# Minibinder variants against a VRR-NUC domain-containing protein

Target, a VRR-NUC domain-containing protein: MTALQILSEMERQDRIRKAPSMPPNYIIATKFKDSSANELTKSIIKFIQLNGGQAERINTMGRVVDKRKKFKDVLGFTRTIGSVEWQKGTGTKGSADISATIKGRSVKIEVKFGKDVQSEAQRQYQESVERSGGIYYIAKDFESFYRWYNEQFS

Starting binder: MSYKKLIKNVKELAKSIESSDDYDDDEAHAISDAFYDLMQVKKGSPEDKKEAKKLVRKLAKLLIKKAKKDDGNEQLIKVLKIYIKEVKKSD

Predicted starting complex, target first:
Amino acid sequence: MTALQILSEMERQDRIRKAPSMPPNYIIATKFKDSSANELTKSIIKFIQLNGGQAERINTMGRVVDKRKKFKDVLGFTRTIGSVEWQKGTGTKGSADISATIKGRSVKIEVKFGKDVQSEAQRQYQESVERSGGIYYIAKDFESFYRWYNEQFS
Amino acid sequence: MSYKKLIKNVKELAKSIESSDDYDDDEAHAISDAFYDLMQVKKGSPEDKKEAKKLVRKLAKLLIKKAKKDDGNEQLIKVLKIYIKEVKKSD
């Protein structure tokens, strides 16, 4: 059973707990992948979350946030208030791809897919994290991340 | 929710599934939601109920075809076959 298959079963068990009226054999399991940097990032975040940790992508680019609301006035007309806003990214240059809290520890995970190497900015970021008492990890595939996670937090 | 709303949702999902040969986990979970909704819905005509059941079965069969193109989808296919069987029983 691969680490990605273990993650899939973990998610299926979580869905079973959250849908108690649905027979367990009706629950579909997600097929997780590490076939790209994006897929690996998603799988790592999900694994951490399913194990009770907090994890999220470090957003170095902004995103559009729709804060508009609709309501009916006393005359029955639909009105829209609010605006669509650009929310600035908050990531530090050279930052990791994932920020997590696992068993009380600050963890930063850089996803390096293929033959990518760590930049100078990323090395400085790693040093800052480790100097502050945090854990920095470079993930190249999910199997290696899974083994590292179990060694680090078991 | 009504059978008419479910029919609309399932038709939109079918378009998404037919537009690509690749298996998508979001589509699989959307079918699971559609099946669950079908088993819970009580509002609508017998004709709409029959149509909703037909569409959900068709959708499950479509995703089975996509899932068979790749290895490792045996659990998904088993569950989708269960949906097809349960929809037939729900007359």

Every structure and binding outcome described here was predicted by computation, and none was measured.

## Helices 2 and 4 along target residues 26 to 31

The double mutation D25H+H29V left predicted affinity about level, so the starting binder remained the template. On binder helix 2, Asp25 had hydrogen-bonded to the backbone of target Lys31, whereas His25 bonded to that of Ala29. Val29 packed against target Ile28 and Thr30 but lacked the hydrogen bonds of His29 to Arg15 and Thr30. The binder shifted, and new contacts, including a salt bridge from its Asp33 to target Arg15, may have offset the losses.

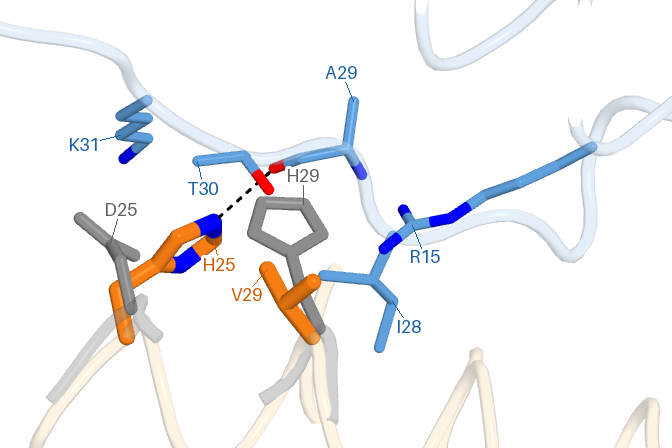
D25H+H29V with the old binder laid onto the new pose, showing old side chains in gray, new ones in orange, and target Arg15 and Ile28 to Lys31 in blue. The close-ups each come from a single predicted structure, whose polar contacts are dashed; the description keeps to bonds found in a majority of the models.

With E86N, on helix 4, the modelled interaction got weaker. Glu86 had rested against target Tyr26 and hydrogen-bonded to it, while the variant could not be placed reliably. A neutral amide is probably a poorer partner than a carboxylate for the tyrosine hydroxyl.

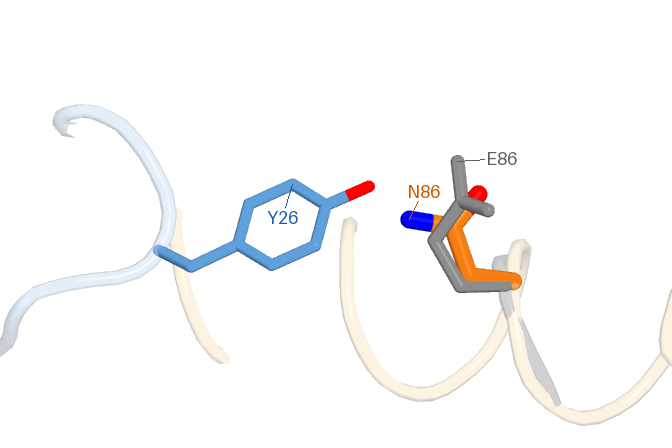
E86N laid onto the earlier pose, beside target Tyr26.

E86D ranked higher and became the template. Aspartate kept the negative charge, the hydrogen bond and the packing with target Tyr26 on a side chain one carbon shorter. These unchanged contacts did not explain the gain.

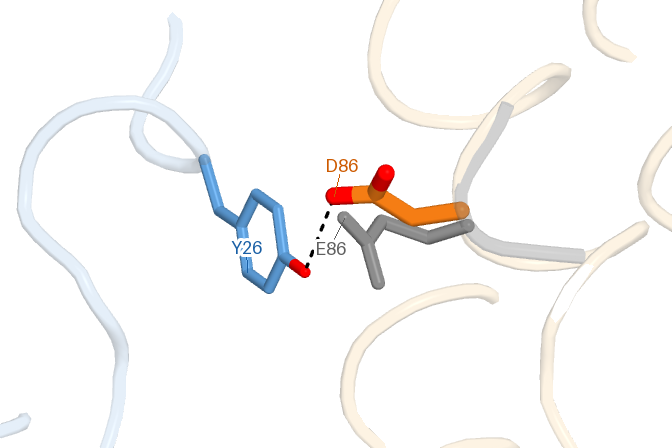
E86D beside target Tyr26.

D25Q made no real difference to the ranking and was set aside. In this template, Asp25 lay against target Thr30. Gln25 traded that contact for a hydrogen bond to the backbone of target Lys31, and binder Gln75 gained one to the backbone of target Ala29.

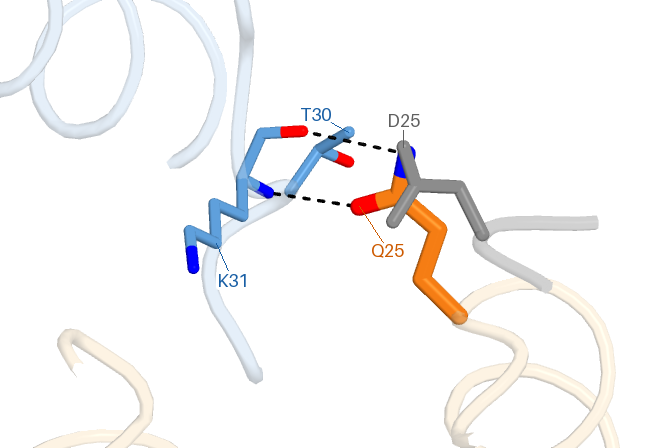
D25Q with target Thr30 and Lys31.

H29I caused a large fall in predicted affinity. His29 had packed against target Arg15 and Ile28 while hydrogen-bonding to Thr30, and the variant had no dependable pose. A branched, nonpolar side chain may fit this partly polar patch badly unless other contacts compensate, as they seemed to with valine.

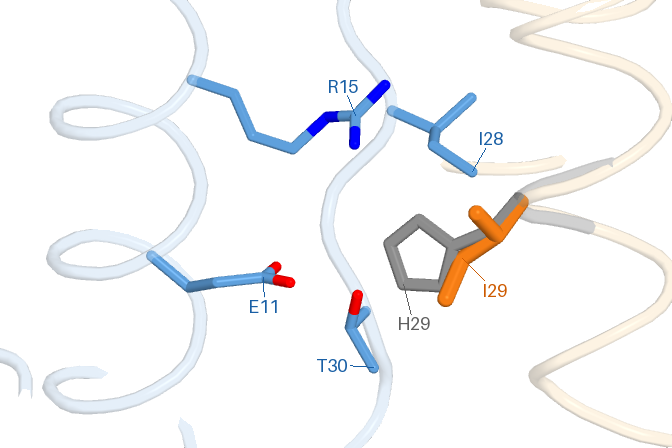
H29I laid onto the earlier pose, among target Glu11, Arg15, Ile28 and Thr30.

The S32W variant ranked far lower. The small Ser32 had sat against target Ile28, and no convincing complex emerged with tryptophan there. The bulky indole probably needed more room than the interface offered.

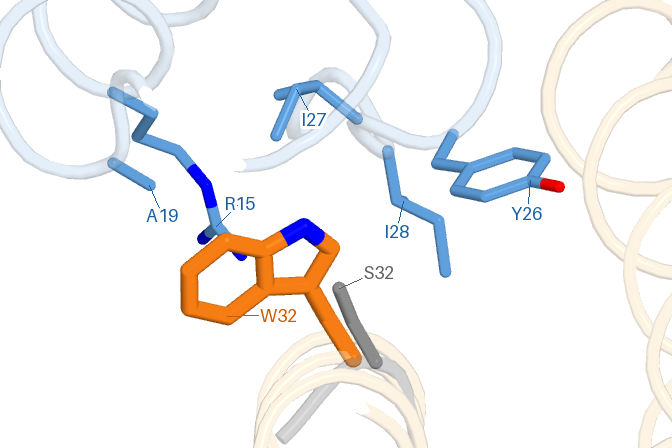
S32W with target Arg15, Ala19, Tyr26, Ile27 and Ile28.

H29L+I82K made the modelled interaction much weaker, leaving the binder's placement uncertain. Leucine could not hydrogen-bond to target Thr30 as His29 had, and lysine put a charge where Ile82 had offered target Tyr26 a nonpolar surface. Either mutation, or both, could have been responsible.

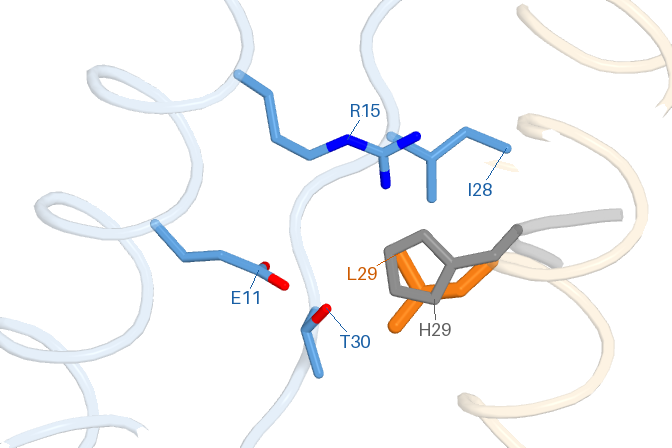
H29L with target Glu11, Arg15, Ile28 and Thr30.

For H29A+K78F, predicted affinity fell steeply, and there was no trustworthy pose. Alanine removed the ring that had met target Arg15, Ile28 and Thr30, whereas binder Lys78 had made no consistent contact. That made position 29 the likelier cause, although the mutations were not tried separately.

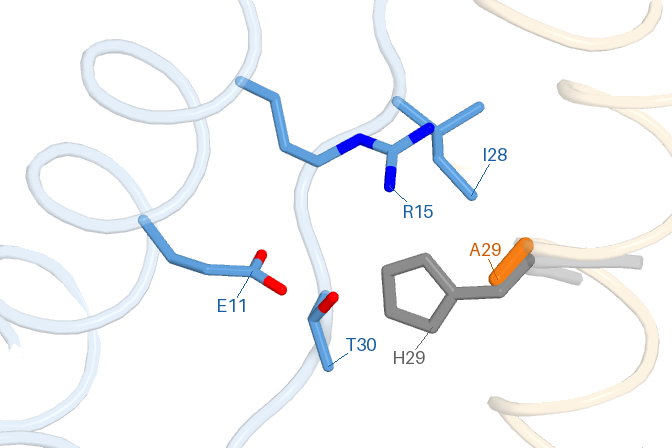
H29A laid onto the earlier pose, near target Glu11, Arg15, Ile28 and Thr30.

## Helix 1 and the helix 4 face at target Tyr26

I7V ranked about the same as the template and was not kept. Neither isoleucine nor the smaller valine engaged the target steadily from this position on helix 1, consistent with the neutral result.

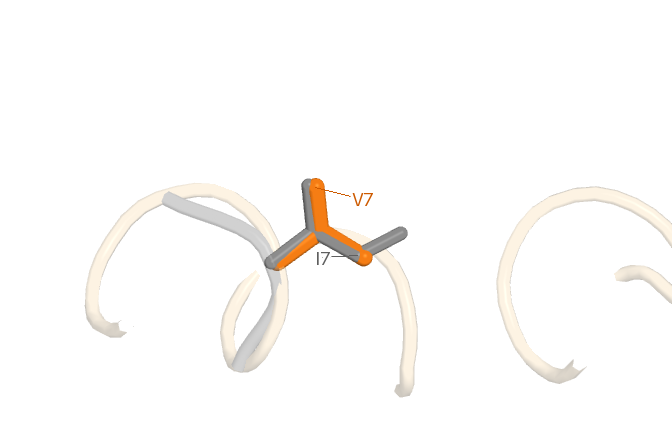
I7V with the old binder laid onto the new pose and no target residue close enough to draw.

With Y83M, the modelled interaction weakened greatly. Binder Tyr83 had both packed against target Tyr26 and hydrogen-bonded to its backbone. Methionine is hydrophobic but has neither a flat ring nor a hydroxyl, which may be why the variant found no well-defined placement.

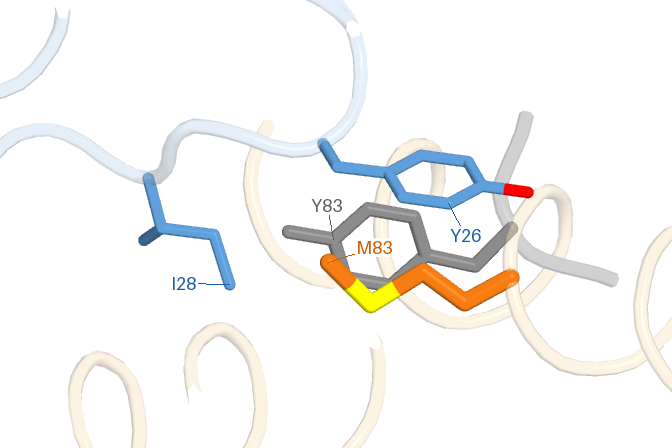
Y83M with target Tyr26 and Ile28.

D86P sent predicted affinity sharply down, and the complex could not be modelled with confidence. Proline removed the carboxylate that had bonded to target Tyr26. Lacking a backbone amide hydrogen, it may also have distorted the end of helix 4.

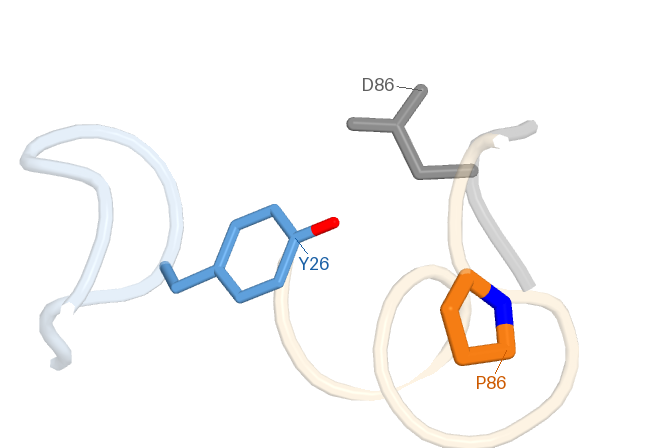
D86P beside target Tyr26.

## Helix 4 from position 76 to position 86

L76H raised predicted affinity and joined E86D in the template. Leu76 had offered only packing against target Ile28. His76 kept that, reached target Lys31 and hydrogen-bonded to the backbone of Ala29, suggesting that a polar ring suited a spot where nonpolar side chain and exposed backbone meet. As the binder shifted, its Asp25 formed a salt bridge with target Lys31, its Asn73 bonded to the same lysine, and its Gln75 bonded to the backbone of target Ile27. In exchange, binder Asp25 lost its packing with target Thr30, and His29 lost its bond to Thr30 and its packing with Arg15.

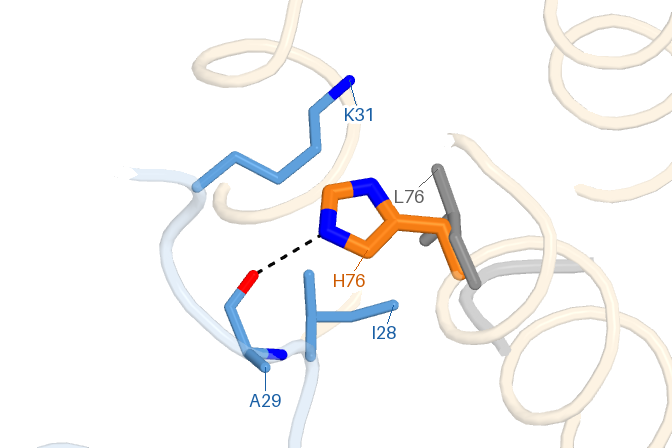
L76H with target Ile28, Ala29 and Lys31, the old binder laid onto the new pose.

D86E, a return to the starting residue, ranked higher and was carried forward. Glu86 met target Tyr26 with the same kinds of contact as Asp86, but the pose moved. Helix 2 gained contacts with target Arg15, Ile28 and the Lys31 backbone, while helix 4 gave up some packing with Ile27, Ala29 and Lys31. Since the opposite swap had helped before L76H, the preferred length of this acid apparently depended on the residue at position 76.

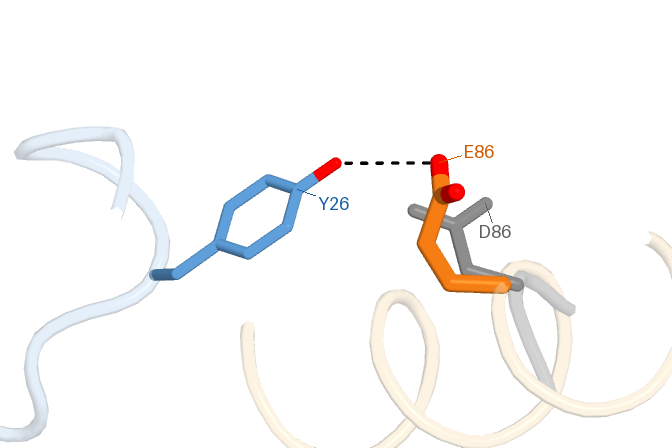
D86E beside target Tyr26, the old binder laid onto the new pose.

## Helix 2 and the margins of the interface

With D25Q+Y36Q, the modelled interaction got stronger, and both mutations entered the template. Gln25 gave up the salt bridge to target Lys31 but kept the backbone hydrogen bond and packed along Thr30 and Lys31. Gln36 stayed against target Met22 without the bond that Tyr36 had made to Ser21, which binder Gln40 supplied in the shifted pose. Helix 4 also regained packing with target Ala29 and Lys31. D25Q alone had been neutral, but on a different template, so the credit could not be assigned.

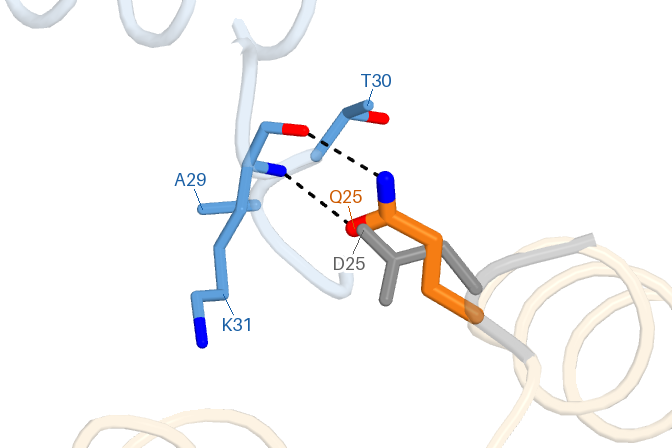
D25Q with target Ala29, Thr30 and Lys31, the old binder laid onto the new pose.

H29Q+S32Y ranked much lower. Gln29 still hydrogen-bonded to target Arg15 but exchanged the bond to Thr30 for one to the Ile28 backbone. Tyr32 pressed against target Tyr26 and Ile27, where serine had only grazed the surface. Although helix 4 gained some packing, binder Gln25 lost touch with target Thr30, and Gln40 lost its bond to Ser21. Crowding at position 32 would fit the S32W result, but removing the histidine may have mattered as much.

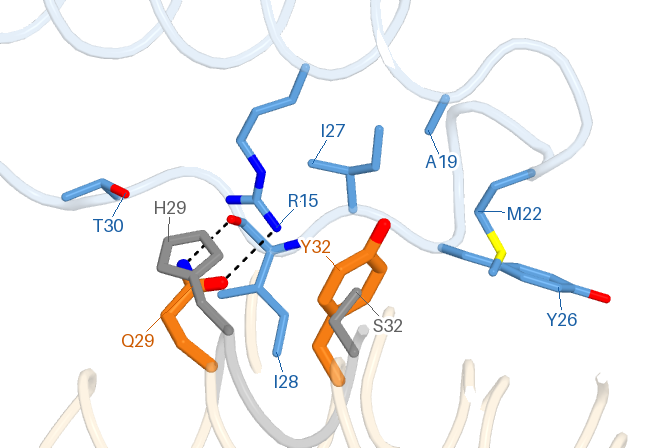
H29Q+S32Y among target Arg15, Ala19, Met22, Tyr26, Ile27, Ile28 and Thr30.

After E12K, predicted affinity was essentially unchanged, and the template stood. The mutation reversed a charge on helix 1, but neither side chain made lasting contact with the target.

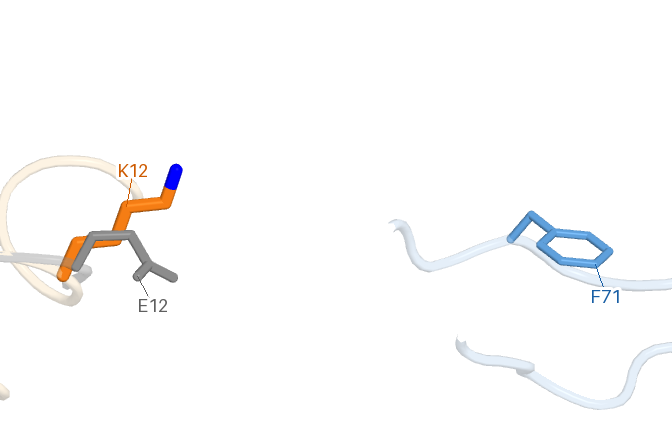
E12K with target Phe71.

D71G ranked level with the template and was not adopted. This binder loop residue only brushed target Lys31, whether as aspartate or glycine, so its carboxylate seemed to contribute little.

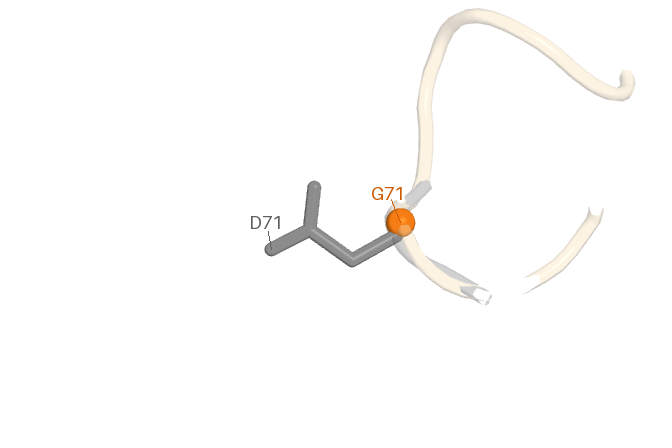
D71G, with no target residue close enough to draw.

Q25S produced a large drop in predicted affinity. Serine retained the contact with target Thr30 and the hydrogen bond to the Lys31 backbone, but no longer packed along Lys31. The binder shifted and gained contacts with target Ile28, while its Gln75 lost its hydrogen bonds to the backbone of target Ile27 and Ala29. The short side chain may have kept its own bond only by moving the binder at the expense of helix 4.

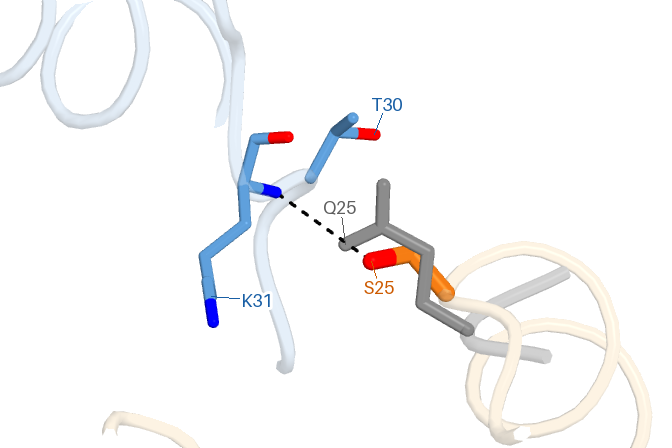
Q25S with target Thr30 and Lys31, the old binder laid onto the new pose.

## The whole interface

The best design carried D25Q+Y36Q+L76H, with position 86 back at glutamate. It ranked far higher than the starting binder, and its interface was predicted with confidence.

Final binder: MSYKKLIKNVKELAKSIESSDDYDQDEAHAISDAFQDLMQVKKGSPEDKKEAKKLVRKLAKLLIKKAKKDDGNEQHIKVLKIYIKEVKKSD

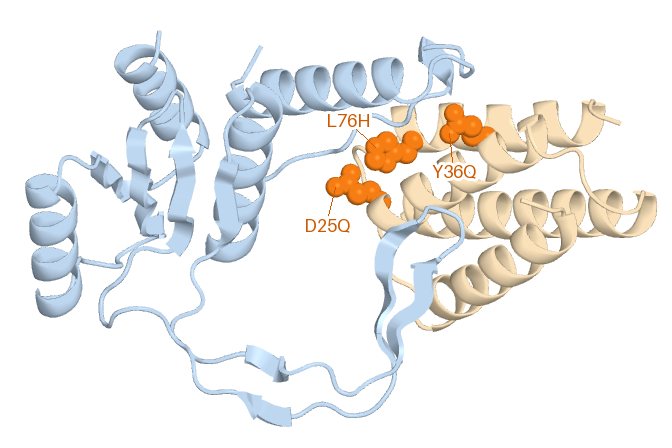
The final complex, with the target pale blue, the binder pale orange and the side chains changed by D25Q+Y36Q+L76H as orange spheres.

The predictions favored a binder that followed the target from Tyr26 to Lys31, covering its side chains and hydrogen-bonding to its backbone. On binder helix 4, that meant nonpolar Val79 and Ile82 and aromatic Tyr83 around target Tyr26, plus an acid at position 86, preferably glutamate once His76 was present. Polar Gln75 and His76 bonded to the target backbone, and the preceding binder loop held target Lys31.

On helix 2, the predictions favored histidine at position 29, facing target Arg15, Ile28 and Thr30, and a small residue at 32. Glutamines at 25 and 36 were favored as a pair, the first along target Thr30 and Lys31 and the second against Met22. The changes to avoid were serine at 25, large aromatics at 32, methionine at 83, and asparagine or proline at 86. Replacing His29 never helped, and the mutations tried at binder positions 7, 12 and 71 made little difference to predicted affinity.